Mutating a minibinder against a phage ssDNA binding protein

The target is an ssDNA binding protein from unclassified Caudoviricetes.

Target sequence: MATKRPTYTWKYVPFTAAAPLPEKKFRSKSTCYAGINGERELIREGSSRIIRVTVYEWQKDTGRWMTYERLDLKADIDAEKAHQEKLAKESAKGGEK

Starting binder sequence: MSLAERMLEEFKREARRELKANRIRLSKIALELLYKMAYNIFKHQVTGKLSDLIAAEKIVERFSKRVSKSVVERVMDIIVSIMSEVQDEAQ

All structures and binding outcomes described here are computed, not measured.

Relative to the parent sequence, meaning the best design so far, is V80F a tighter or a looser binder? Far looser, by prediction. Binder V80, on helix 4, rests against target V13 and P20, whereas the mutant cannot be placed reliably on the target. The phenylalanine ring is probably too large for a space that suits valine.

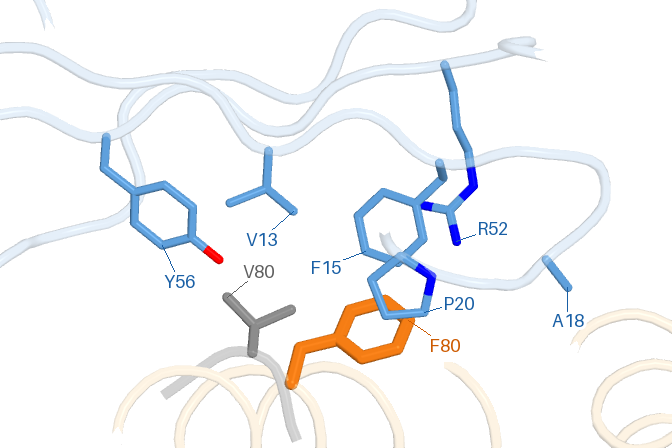
V80F overlaid on the parent pose near target V13 and P20, with the old side chain gray, the new one orange and target residues blue. These views use one predicted model apiece and draw its polar contacts as dashes; the text counts only contacts that most of the models share.

What does E57T do to target engagement? It is predicted to weaken it greatly. Binder E57, on helix 3, hydrogen bonds to target T16, touches A17 and forms a salt bridge with R49. No dependable binding arrangement emerges with threonine, which lacks the charge and probably the reach for those bonds.

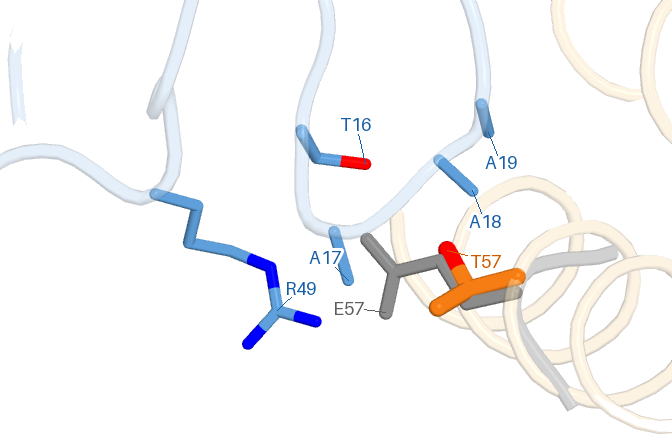
E57T overlaid on the parent pose near target T16, A17 and R49.

Is D88R beneficial, detrimental or neutral? Strongly detrimental to predicted binding. Binder D88, on helix 4, forms a salt bridge with target K25 while lying near the negative E23. Arginine might seem a good partner for E23, but the mutant's placement is uncertain. Trading attraction to K25 for repulsion is a plausible cause.

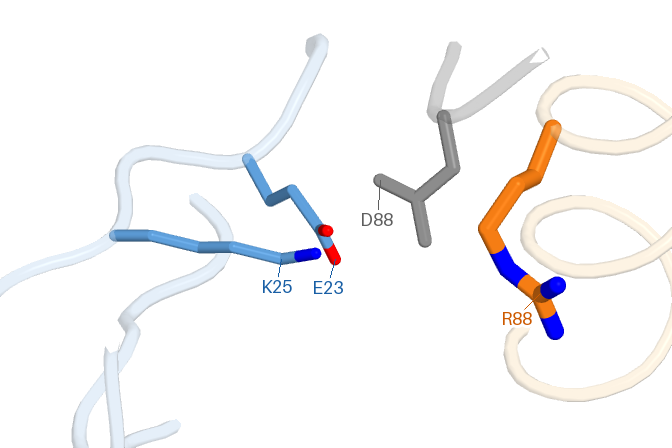
D88R overlaid on the parent pose near target E23 and K25.

Does E57I hold the target more firmly than the parent sequence does? No, less firmly in the model. Isoleucine only grazes target T16 and A19, and the hydrogen bond and salt bridge are gone. Together with the threonine step, this suggests that the position needs glutamate's carboxylate.

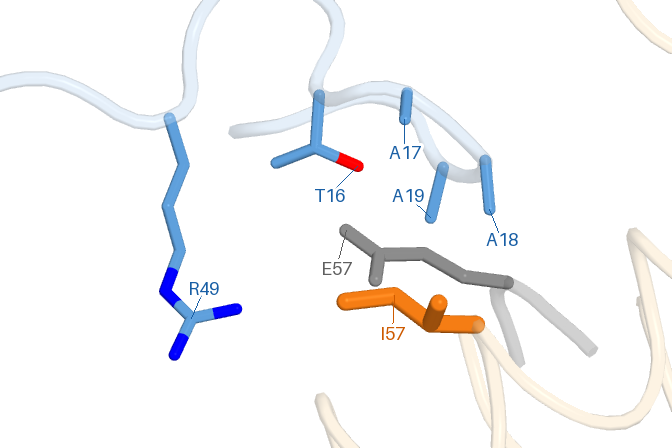
E57I beside target T16, A19 and R49.

Would Q87Y make a tighter or a looser binder? A much looser one is expected. Binder Q87, on helix 4, hydrogen bonds to the backbone of target E23, and the tyrosine variant finds no convincing fit. A rigid ring probably cannot put its polar group where the flexible glutamine puts its amide.

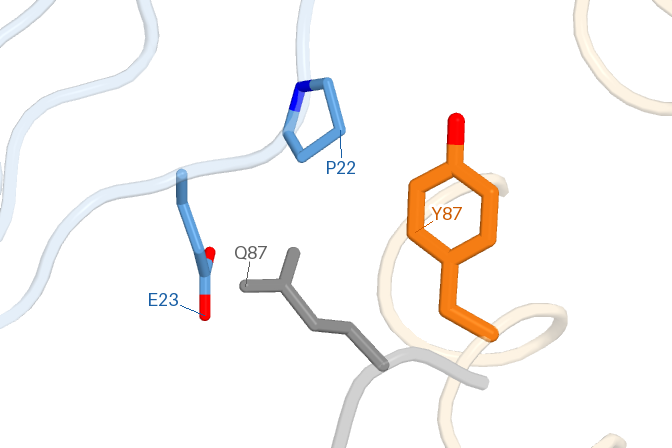
Q87Y overlaid on the parent pose near target P22 and E23.

How should V60Q affect engagement? The prediction is stronger engagement. On binder helix 3, both valine and glutamine lie against target A18, so the contacts do not explain the gain. Glutamine may keep that contact while offering a polar tip to water. V60Q is carried forward into the parent sequence.

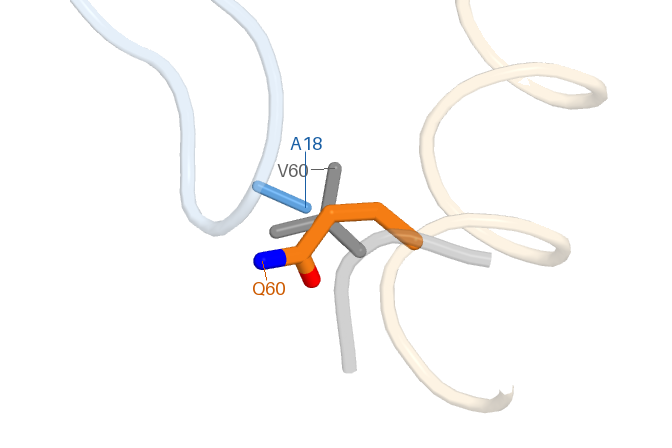
V60Q beside target A18.

Which word fits D88E: beneficial, detrimental or neutral? Detrimental, as computed. Glutamate keeps the salt bridge to target K25 and remains near the like charge of E23. The contacts reveal no cause, though the longer side chain may be harder to hold in position.

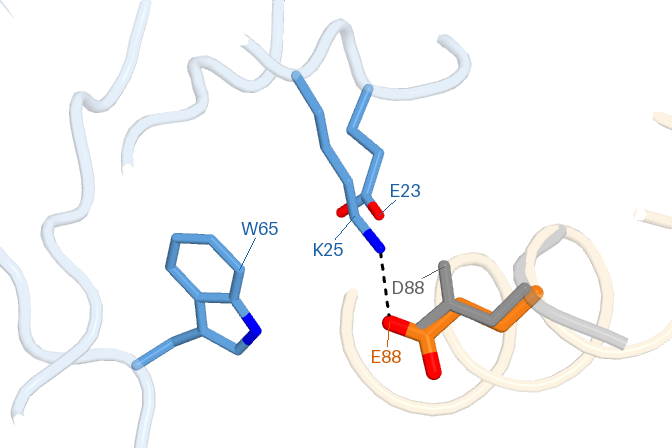
D88E beside target E23, K25 and W65.

Is the target bound more firmly after D88M? No, far less firmly, according to the prediction. Methionine removes the negative charge near target E23, but only brushes K25, with which aspartate forms a salt bridge. That attraction appears to be worth more than relief from the repulsion.

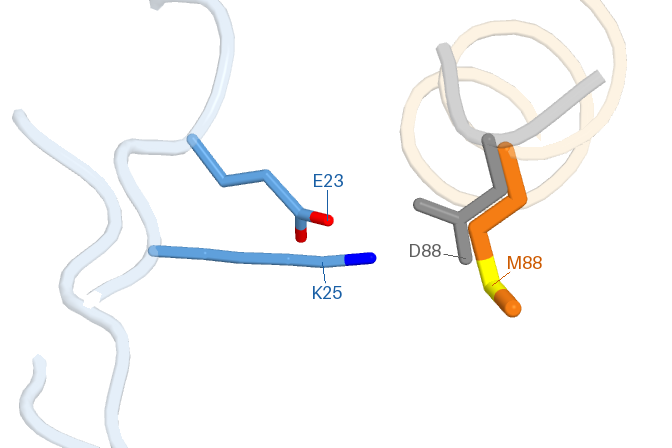
D88M beside target E23 and K25.

Compared with the parent sequence, does I54R bind more tightly or more loosely? More loosely in the model. Binder I54, on helix 3, makes only glancing contact with target R49. Arginine puts a positive charge beside that positive residue, and repulsion is the likely cost.

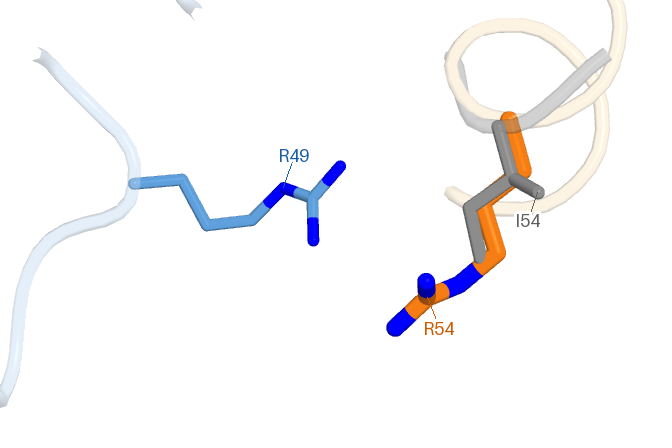
I54R beside target R49.

What consequence would you expect from M76F? Weaker engagement is predicted. Binder M76, on helix 4, sits against target P20. Phenylalanine keeps that contact and reaches target A18, while binder Q45 comes to rest on target P22. These additions leave the loss unexplained, although a stiff ring may fit less comfortably than flexible methionine.

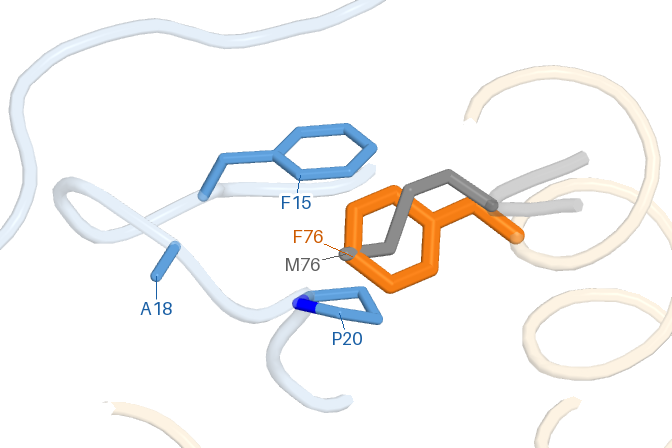
M76F beside target F15, A18 and P20.

Would you call L50M beneficial, detrimental or neutral? Neutral, with predicted binding about the same. On binder helix 3, leucine and methionine both lean on target R49, so either nonpolar chain seems adequate. The parent sequence keeps L50.

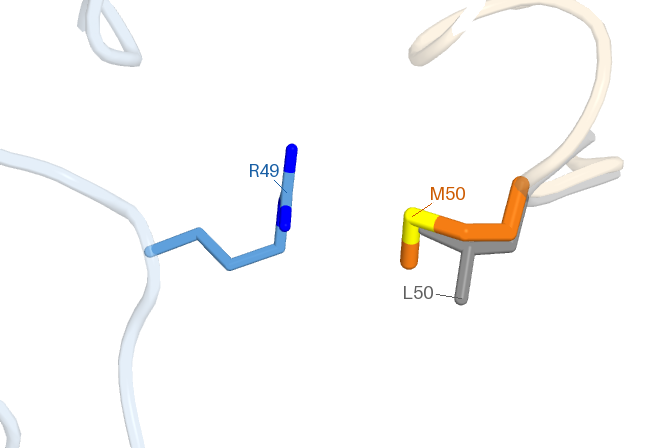
L50M beside target R49.

Does L53E give a firmer hold on the target? No, the computed hold is far weaker. In the parent sequence, L53 on helix 3 nestles against target T16 and L21. Glutamate still touches both and adds packing and a salt bridge with target R49. The likely problem is that drawing a charge out of water to sit beside nonpolar L21 costs more than the bridge repays.

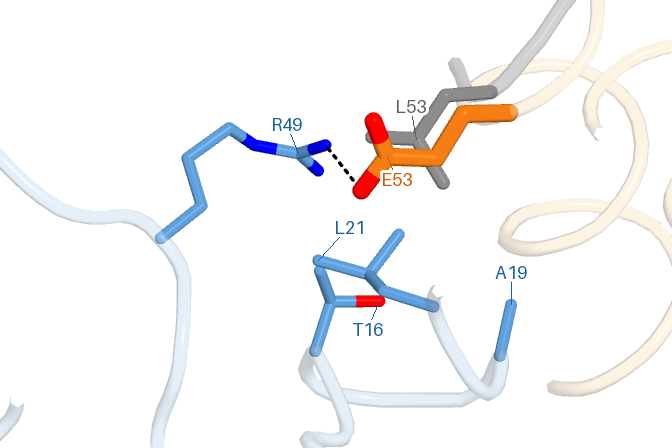
L53E beside target T16, L21 and R49.

Is Q60L a tighter or a looser binder than the parent sequence? Looser, as modelled. Leucine touches target A18, just as glutamine does, so the contacts do not separate them. Since valine and leucine both fare worse than glutamine, this binder position may prefer a polar side chain.

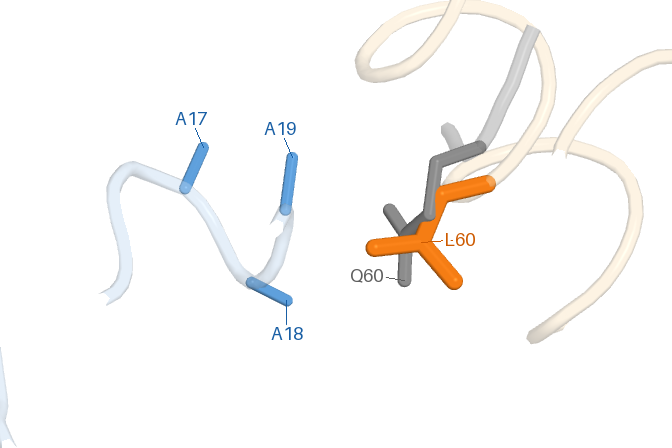
Q60L beside target A17, A18 and A19.

What happens to engagement with M37G? It is predicted to strengthen. Position 37 lies on binder helix 2, and neither methionine nor glycine makes lasting contact with the target there. Elsewhere, binder M76 gains a contact with target F15. Removing the side chain may let the helices settle differently, though that is only an inference. M37G joins V60Q in the parent sequence.

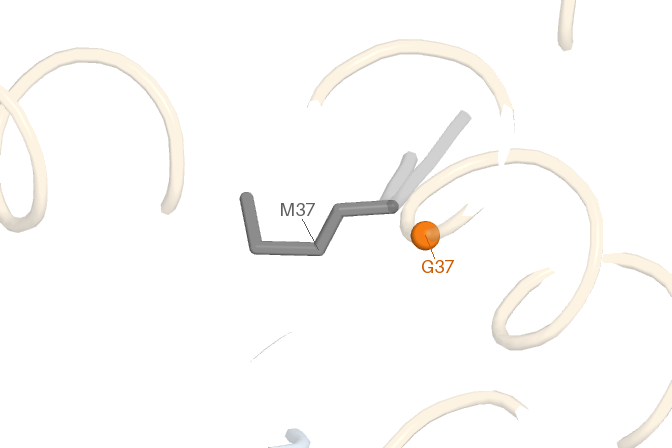
M37G, with no target residue near enough to be drawn.

Does M83E count as beneficial, detrimental or neutral? Highly detrimental in the prediction. Binder M83, on helix 4, lies along target P20, L21 and P22, while glutamate merely skims P20. This nonpolar stretch of loop probably offers a carboxylate little in exchange for the lost packing.

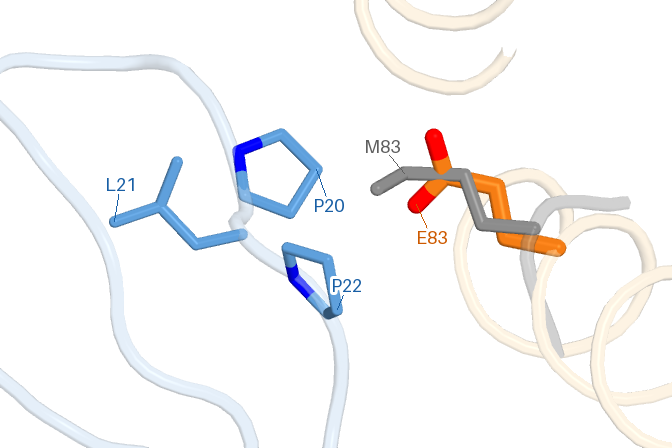
M83E beside target P20, L21 and P22.

Would D88W leave the target more firmly bound? No, it is expected to be bound much less firmly. Tryptophan lies against target P6 and K25 but cannot form aspartate's salt bridge with K25. Arginine, methionine and tryptophan all cost more here than glutamate does, which suggests that negative charge matters most and length comes next.

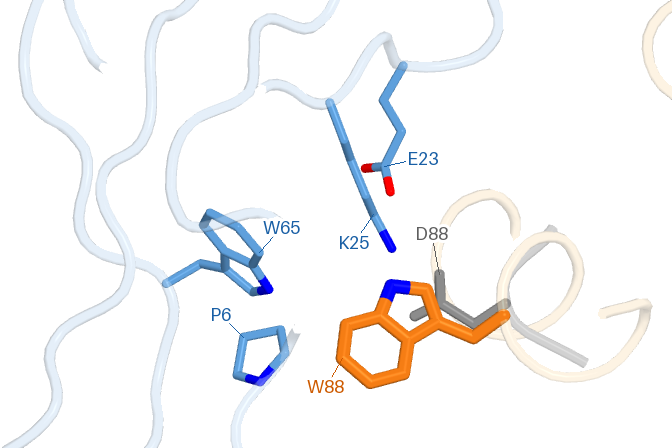
D88W beside target P6, E23 and K25.

Does S84E tighten or loosen binding? It loosens predicted binding greatly. Binder S84, on helix 4, hydrogen bonds to target E23. Glutamate gains a salt bridge to target K11 and a hydrogen bond to W65, but presses its negative charge against E23. Replacing a hydrogen bond with repulsion, where binder D88 is already close, probably outweighs the gains.

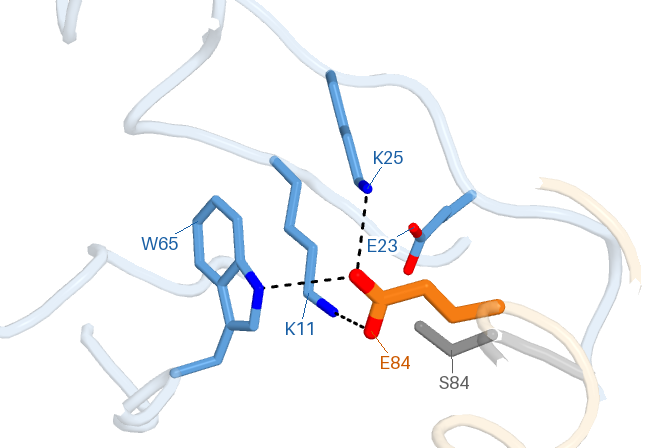
S84E beside target K11, E23 and W65.

The best design overall is M37G/V60Q, which has a confidently modelled interface and is predicted to bind far better than the starting design.

Final sequence: MSLAERMLEEFKREARRELKANRIRLSKIALELLYKGAYNIFKHQVTGKLSDLIAAEKIQERFSKRVSKSVVERVMDIIVSIMSEVQDEAQ

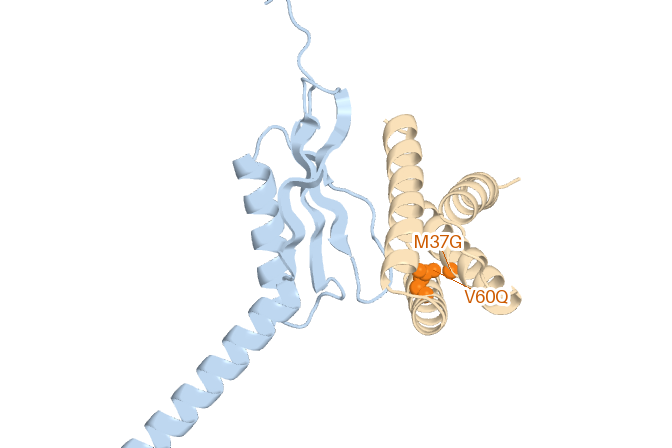
The final complex, with the target pale blue, the binder pale orange and the M37G/V60Q positions marked by orange spheres.

The predictions favor a binder that covers the target's P20, L21 and P22 loop and the nearby strand residues V13 and F15 with nonpolar side chains of moderate size. Binder L53, M76, V80 and M83 do this, alongside I41 and the polar Q45, neither of which is tested by mutation. Around that patch, the favored binder residues are polar: glutamate at 57 for target T16 and R49, serine at 84 for target E23, glutamine at 87 for the E23 backbone, and aspartate at 88 for target K25. Glutamine is preferred at binder position 60 and glycine, apparently indirectly, at 37, while 50 accepts leucine or methionine.

The predictions disfavor aromatic rings at binder positions 76, 80 and 87, negative charge at 53, 83 and 84, positive charge at 54, and loss of the carboxylate at 57 or 88. Added contacts do not ensure better predicted binding, as L53E, M76F and S84E show. This target appears to reward side chains whose size and charge suit all of their neighbors.